# Minibinder contacts with a Methanocalculus DUF1819 family protein

Target, a DUF1819 family protein from Methanocalculus: MMFNELSLILDTTPNDCPIDEIKRLVYEENILQKGSISSRQKSFYHLALLYSLDIQNNIFSTLRFFWSVAPDERALVALESAIAQDHILRYSAQIILPLECDSQITKEDMIEHIEQEYRKYYTPKLIDSISLNLLSSWAQSGHLSGKLKKVRRKAVAGPASLTYALYLGQLTGLQGASLFDTVFVHALDATDTEIQEYLHAAMKKGWLIYRSAGGIIELTLTLDHGRR

Starting binder: DDFEFFFISEEILEILGKLYKEFFENSPESVIEKLMKETGLSRRRVVQFYKRHLITIWGYNDDDDDDDKFIVYMDELEKYEKQ

Co-folded model of the target and the binder:
Amino acid sequence: MMFNELSLILDTTPNDCPIDEIKRLVYEENILQKGSISSRQKSFYHLALLYSLDIQNNIFSTLRFFWSVAPDERALVALESAIAQDHILRYSAQIILPLECDSQITKEDMIEHIEQEYRKYYTPKLIDSISLNLLSSWAQSGHLSGKLKKVRRKAVAGPASLTYALYLGQLTGLQGASLFDTVFVHALDATDTEIQEYLHAAMKKGWLIYRSAGGIIELTLTLDHGRR
Amino acid sequence: DDFEFFFISEEILEILGKLYKEFFENSPESVIEKLMKETGLSRRRVVQFYKRHLITIWGYNDDDDDDDKFIVYMDELEKYEKQ
Repeated sequence: MMFNELSLILDTTPNDCPIDEIKRLVYEENILQKGSISSRQKSFYHLALLYSLDIQNNIFSTLRFFWSVAPDERALVALESAIAQDHILRYSAQIILPLECDSQITKEDMIEHIEQEYRKYYTPKLIDSISLNLLSSWAQSGHLSGKLKKVRRKAVAGPASLTYALYLGQLTGLQGASLFDTVFVHALDATDTEIQEYLHAAMKKGWLIYRSAGGIIELTLTLDHGRR
Repeated sequence: DDFEFFFISEEILEILGKLYKEFFENSPESVIEKLMKETGLSRRRVVQFYKRHLITIWGYNDDDDDDDKFIVYMDELEKYEKQ
């Protein structure tokens, strides 16, 4: 998920920075500190895929807003954006998110899972590289820890990562209660009690309006979060 | 909307996956024309799916020797997109 590279961009550029200026900084100023011109280009293309990097894109402008107001939730908000944009990372969530805290996962476990969907598309060599990269991504997100042995950890969630998860769910066409049964919300590692706490905090911040009565759920995201 | 990539159909993934094994042996133009014919999608949508597929695979590829091939292919694809 290139979290360190994303952090370098977002922490060194203004919130309204246009994508062409980000591209110039990466290609010409080498702000990502890559060893070759080709790795600068590779990094930019992949970051743009995962995060858009275009302030006119609401997925990215919303990410940038929550980055500024919720620094403790940055890794999870970034992961939610990356899961939305990378179908391989999204598929890997099926083996990561159900893991109990303190349980272990190996590269061989990830290879077996990825092969179920992608064996017919990719070589064994590429699937090995994919699987290693995926374990690193889930460590960057806070869902795994360790170097040699990856151990399941509880992600650092809150009102911002919940609001972003609900926003992404709406973009997929979901409404009402089904907004809470998505890969984005499951990535919070939050209990029902914690979800309610985050909802109330997000309402107090003016990020969403949530009502639940008689088994009917009404949720309205307020898009003015960046204008206030 | 950019979010239609979230639900890439298995048919498109199957075509893209097959072409990956021959990826550097096929021109961007030939891949685009094949995808348009087999899917019925517009050129614009096919180029968008193809670019995302390439960038996704390139991001997971840990063999730096392939980077120049990906760059050349991406540059060629951008020229075709502007035609």

All structures here are computed, and every effect on binding is inferred from them rather than measured.

## The binder's N-terminal loop and helix 4

The first mutant, E4L, replaces a binder loop glutamate that has no steady target contact. It is predicted to be deleterious. The leucine only grazes target Leu171, while binder Phe3 loses target Ile59, so the added hydrophobicity may disturb the loop without burying much.

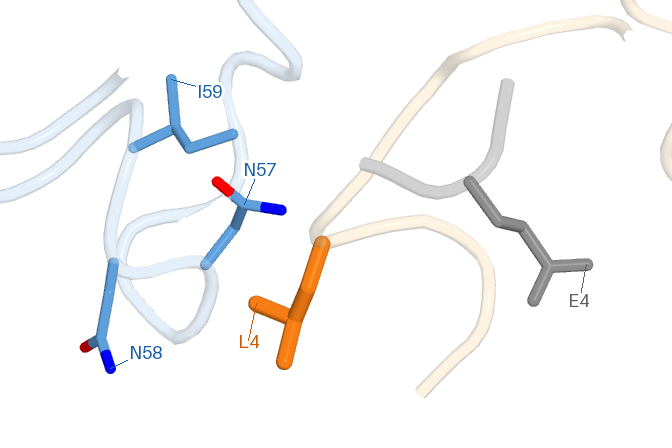
E4L near target Asn57, Asn58 and Ile59, with the old binder overlaid on the new pose (old side chain gray, new orange, target residues blue). In every panel, a dashed line is a polar contact in that particular model; the discussion ignores those that don't recur across predictions.

I71F enlarges a helix 4 residue that rests against target Ser38. The prediction is neutral. The ring adds target Gln41, but these polar neighbors probably offer an aromatic little reward. The starting design remains the incumbent, the best so far.

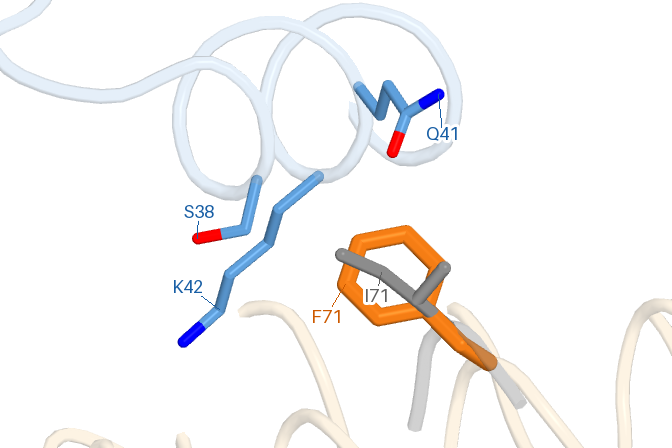
I71F with target Ser38, Gln41 and Lys42.

## Helix 3 and the flanking contacts

G17L/I57L/Y60D/I71F alters four binder positions. Gly17 skims target Tyr121, Ile57 lies against target Tyr122 and Leu126, and Ile71 meets target Ser38. Tyr60 hydrogen-bonds to the target's Asp86 and Ser129, the latter through backbone, and nestles among its Ile88, Ile130, Asn133 and Leu134. The mutant is predicted to be deleterious, and the pose shifts. Leu17 and Phe71 gain contacts, but Leu57 keeps little and Asp60 makes only a hydrogen bond to target Asn133. Lost packing in helix 3 plausibly outweighs the gains.

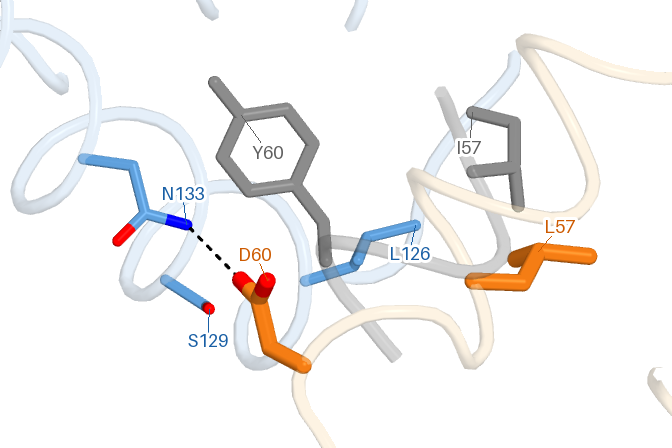
Y60D and I57L with target Leu126, Ser129 and Asn133, the old binder overlaid on the new pose.

In K18Q/F49L/R52H/I71F, binder Lys18 and Phe49 have no steady target contacts. Arg52 touches target Leu49 and hydrogen-bonds to the backbone of target Gln85, and Ile71 touches target Ser38. This combination is predicted to be beneficial and becomes the incumbent. His52 keeps the arginine's contacts and adds packing against Gln85, Gln18 reaches target Tyr121, and Phe71 extends to target Gln41 and Tyr45. Leu49 of the binder stays off the interface. Several modest gains may add up, but no one substitution can be credited.

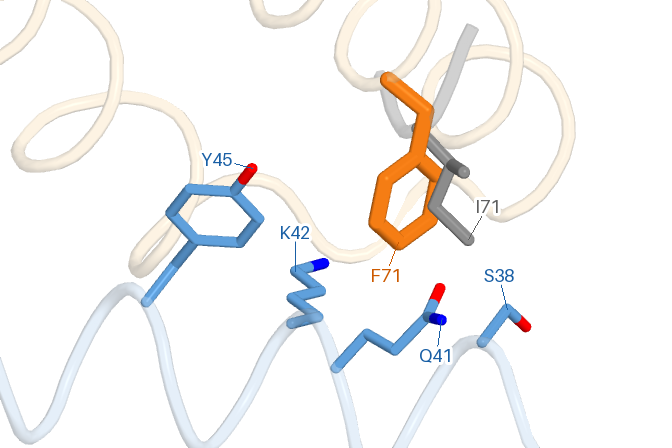
I71F with target Ser38, Gln41, Lys42 and Tyr45.

F6Q/K21L/D63L/E78F changes binder Phe6, against target Ile59; Lys21, against target Lys120 and Tyr121; Asp63, salt-bridged to target Lys125; and Glu78, hydrogen-bonded to target Tyr45. The predicted effect is deleterious. Phe78 still meets Tyr45, but the other replacements make only glancing contacts. Giving up both polar links and an aromatic contact is a likely cost.

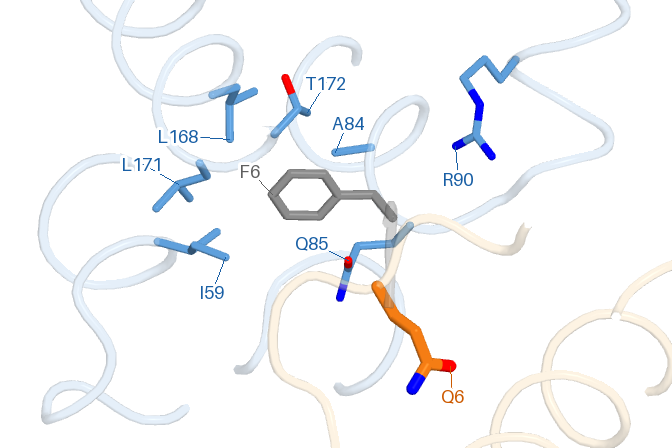
F6Q with target Ile59, Ala84, Gln85, Arg90, Leu168, Leu171 and Thr172.

F6I/Q18E/I57F/Y60A replaces binder residues touching, respectively, target Ile59, Tyr121, Tyr122 and the pocket beside Asp86. It is predicted to be strongly deleterious. No reliable pose emerges, so new contacts cannot be read. Alanine would leave the pocket largely empty, though the other substitutions may contribute.

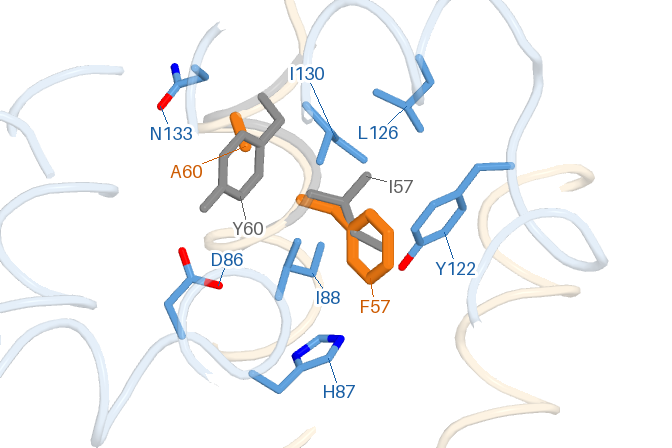
Y60A and I57F overlaid on the earlier pose, with target Asp86, His87, Ile88, Tyr122, Leu126, Ile130 and Asn133.

Y60P changes only the binder tyrosine in that pocket. Here the prediction is strongly deleterious. Proline just brushes target Ser129, and the binder shifts. Losing the ring and hydroxyl probably matters, and proline also removes a backbone hydrogen-bond donor.

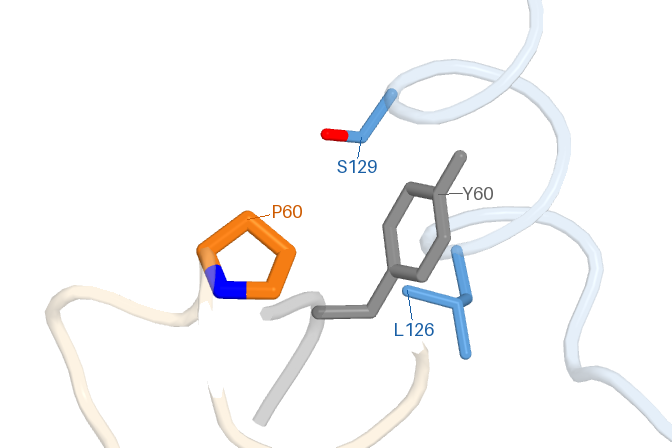
Y60P with target Leu126 and Ser129, the old binder overlaid on the new pose.

## Helix 1, the Asp86 pocket and the Lys42 surface

G17S adds a small side chain where the binder glycine skims target Tyr121. It is predicted to be neutral and is not retained. Serine sits more closely against that tyrosine, apparently adding too little to matter.

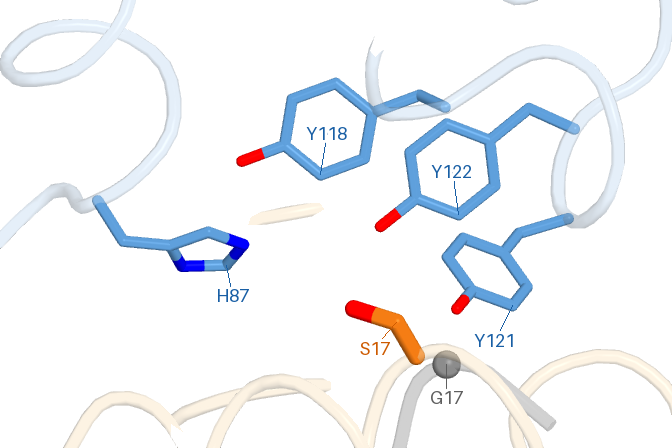
G17S with target His87, Tyr118, Tyr121 and Tyr122.

Y60F removes just the hydroxyl from the binder residue hydrogen-bonded to target Asp86. A strongly deleterious effect is predicted. The pose shifts, and the ring contacts target Leu126, Ser129, Ile130 and Asn133 while losing Asp86, Ile88 and Leu134. This suggests that the hydroxyl's bond to the carboxylate holds the ring in place.

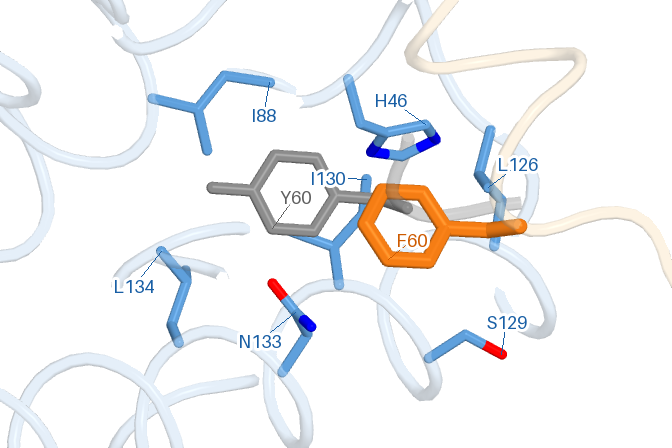
Y60F with target His46, Ile88, Leu126, Ser129, Ile130, Asn133 and Leu134.

F71K puts a charge where the binder ring meets target Ser38, Gln41 and Tyr45. The mutant is predicted to be neutral, and the incumbent stands. Lysine keeps the first two contacts, consistent with a permissive, partly exposed site.

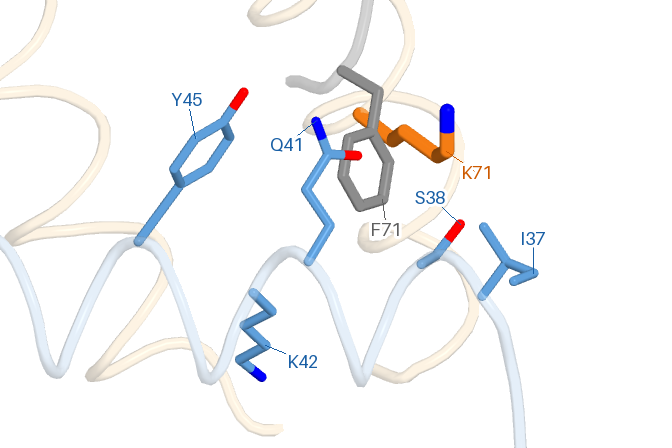
F71K with target Ile37, Ser38, Gln41, Lys42 and Tyr45.

N61P alters the binder loop residue with a backbone hydrogen bond to target Lys42. It is predicted to be strongly deleterious. The bond disappears, leaving a faint contact, and the pose shifts. Proline's restricted geometry may not suit the exit from helix 3.

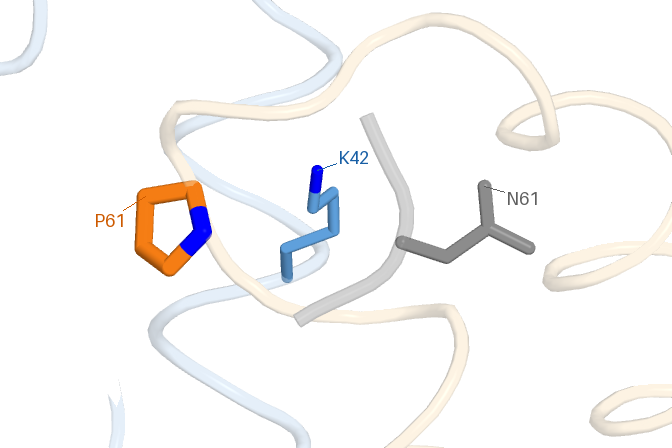
N61P with target Lys42, the old binder overlaid on the new pose.

F5H/F7Y/Y20I/Y60F changes binder Phe5, grazing target Gln85; Phe7, against target Leu171 and Thr172; Tyr20, against target Tyr122 and Leu126; and Tyr60, in the Asp86 pocket. The predicted outcome is strongly deleterious. In a shifted pose, His5 makes only light contacts, Tyr7 has no steady partner, Ile20 moves to target Tyr121, and Phe60 keeps only target Asn133. Given its effect alone, Y60F could suffice to explain this.

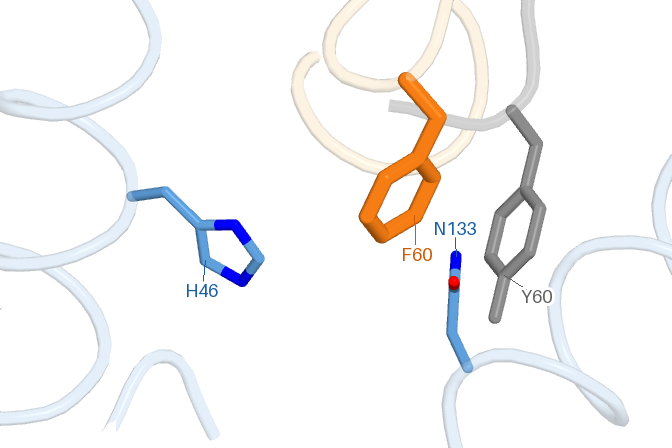
Y60F with target His46 and Asn133, the old binder overlaid on the new pose.

K21Y/H53M/D67R/E78K replaces binder Lys21, beside target Lys120 and Tyr121; His53, skimming target His87 and Tyr122; Asp67, salt-bridged to target Lys42; and Glu78, hydrogen-bonded to target Tyr45. Together they are predicted to be deleterious. Tyr21 gains a hydrogen bond to the backbone of target Thr123, but Met53 and Arg67 lack steady contacts and Lys78 scarcely reaches Tyr45. The charge reversals probably cost more than the new bond supplies.

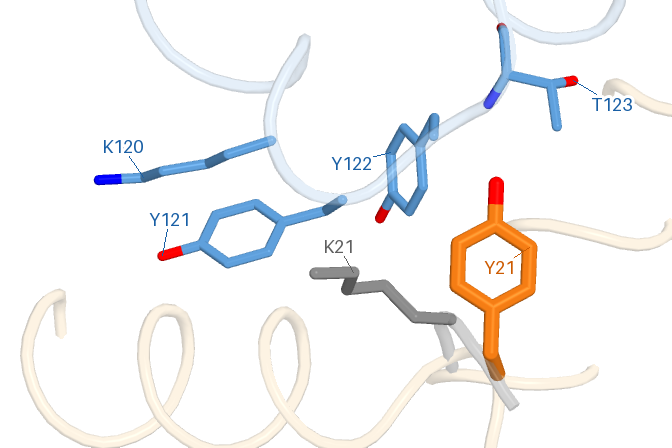
K21Y with target Lys120, Tyr121, Tyr122 and Thr123.

## The Leu171 patch and the surfaces around Tyr121 and Tyr45

F7I trims the binder side chain lying against target Leu171 and Thr172. It is predicted to be beneficial, and this mutant becomes the incumbent. Isoleucine contacts target Arg90 and Thr172, while binder Phe5 gains target Leu168. The smaller branched residue may let the neighboring ring settle into the hydrophobic patch.

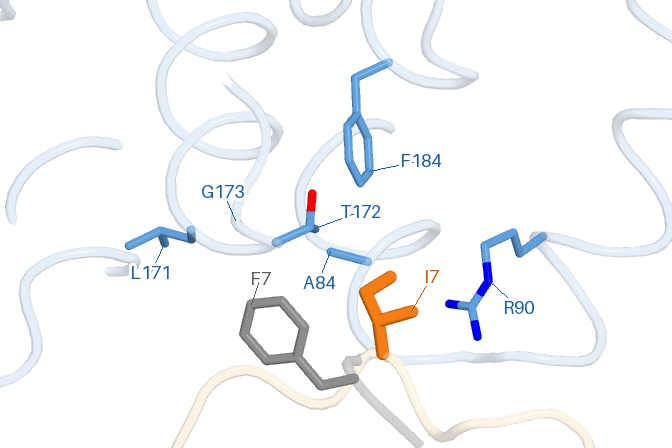
F7I with target Ala84, Arg90, Leu171, Thr172, Gly173 and Phe184.

L13M/Q18K/Y60F/M74K changes binder residues touching, in order, target His87, Tyr121, the Asp86 pocket and Tyr45. The prediction is strongly deleterious, with no dependable pose. The missing hydroxyl at position 60 is again a suspect, although its share cannot be separated.

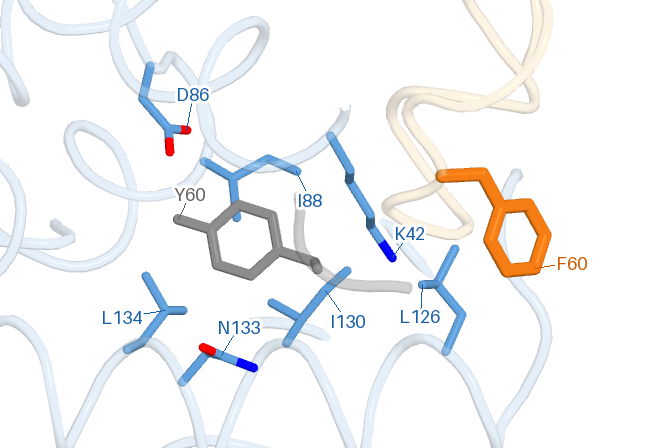
Y60F overlaid on the earlier pose, with target Lys42, Asp86, Ile88, Leu126, Ile130, Asn133 and Leu134.

E14R reverses the charge of a binder glutamate that salt-bridges target Lys120 and hydrogen-bonds to target Tyr121. This is predicted to be strongly deleterious. Arginine lies against Tyr121 but makes neither polar link, and the N-terminal loop also loses contacts. Replacing attraction to Lys120 with repulsion is the likely cause.

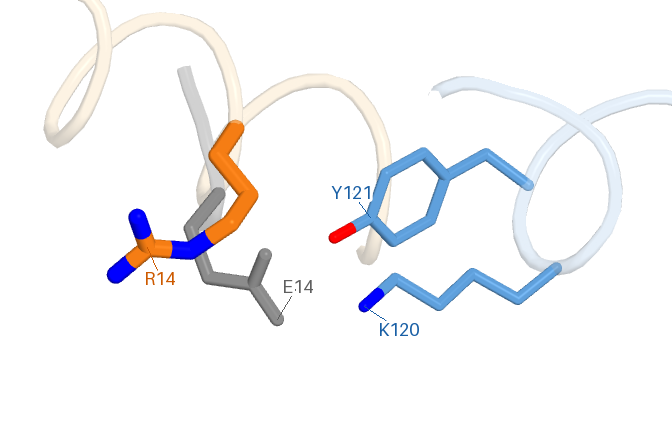
E14R with target Lys120 and Tyr121.

W58Y shrinks the binder ring that covers target Lys42 and Tyr45. Its predicted effect is strongly deleterious. Tyrosine makes a backbone hydrogen bond to Lys42 but loses the packing against both, and binder Phe5 sheds several contacts. The broad indole seems necessary to span this surface.

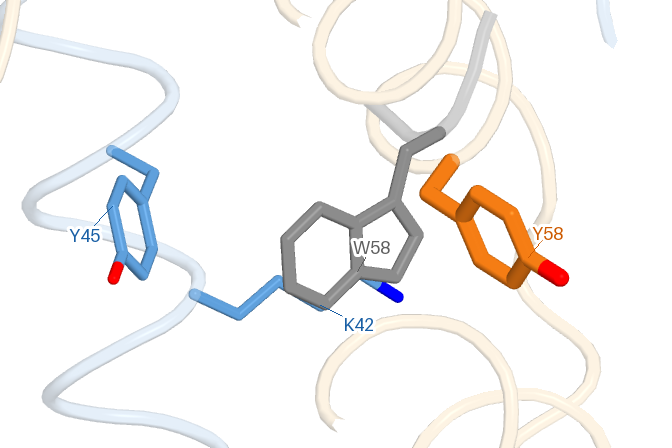
W58Y with target Lys42 and Tyr45.

F3E/F5L/F6W/F71W replaces four binder phenylalanines. Phe3 meets target Ser52 and Asn57; Phe5 covers target Ile59, Ala84, Leu168, Leu171 and Thr172; Phe6 has a backbone hydrogen bond to target Gln85; and Phe71 touches target Ser38 and Gln41. The set is predicted to be strongly deleterious. Glu3 makes only marginal contacts and Leu5 loses Thr172, while Trp6 keeps its bond and Trp71 trades Ser38 for target Tyr45. Poorer loop packing may be responsible, but no substitution is isolated.

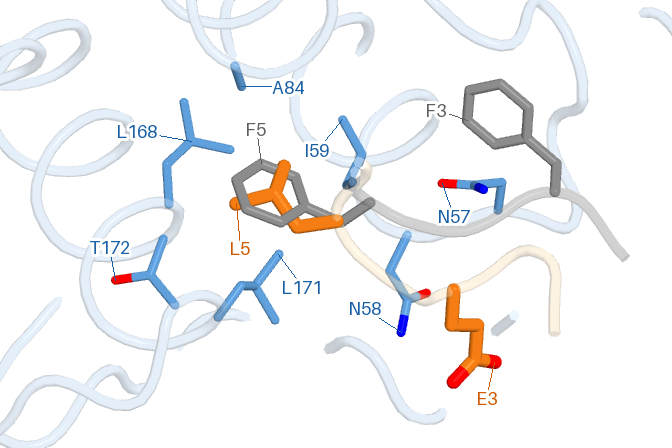
F5L and F3E with target Asn57, Asn58, Ile59, Ala84, Leu168, Leu171 and Thr172.

## What this target wants from a binder

The best design overall carries F7I/K18Q/F49L/R52H/I71F, has a confidently modelled interface and is predicted to bind better than the start.

Final binder: DDFEFFIISEEILEILGQLYKEFFENSPESVIEKLMKETGLSRRRVVQLYKHHLITIWGYNDDDDDDDKFFVYMDELEKYEKQ

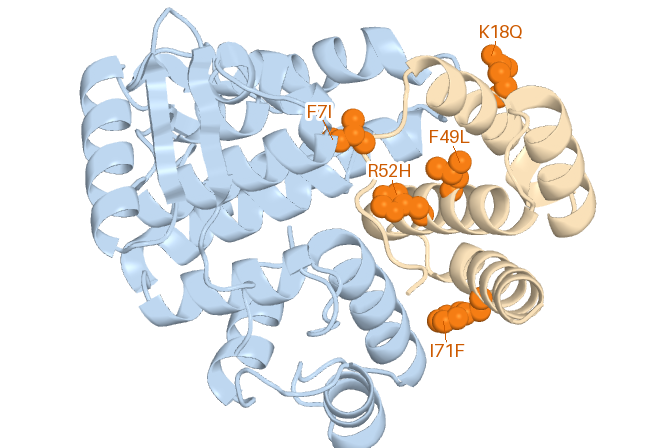
The final complex, with the target pale blue, the binder pale orange and side chains that differ from the start as orange spheres.

The predictions favor tyrosine at binder position 60, with its ring in the pocket and its hydroxyl on target Asp86. Every mutant that replaces it fares worse. They also favor tryptophan at 58, across target Lys42 and Tyr45, and glutamate at 14, facing target Lys120 and Tyr121.

In the binder's N-terminal loop, the favored arrangement has Phe5 in the target's hydrophobic patch around Leu168 and Leu171, with the smaller Ile7 alongside. Binder Gln18 and His52, and the acids at 63, 67 and 78, are worth keeping, though their support comes only from combined substitutions. Position 71 tolerates isoleucine, phenylalanine or lysine, and position 17 glycine or serine.

The predictions disfavor proline at binder positions 60 and 61, leucine at 4, and positive charge in place of the acids that pair with target lysines.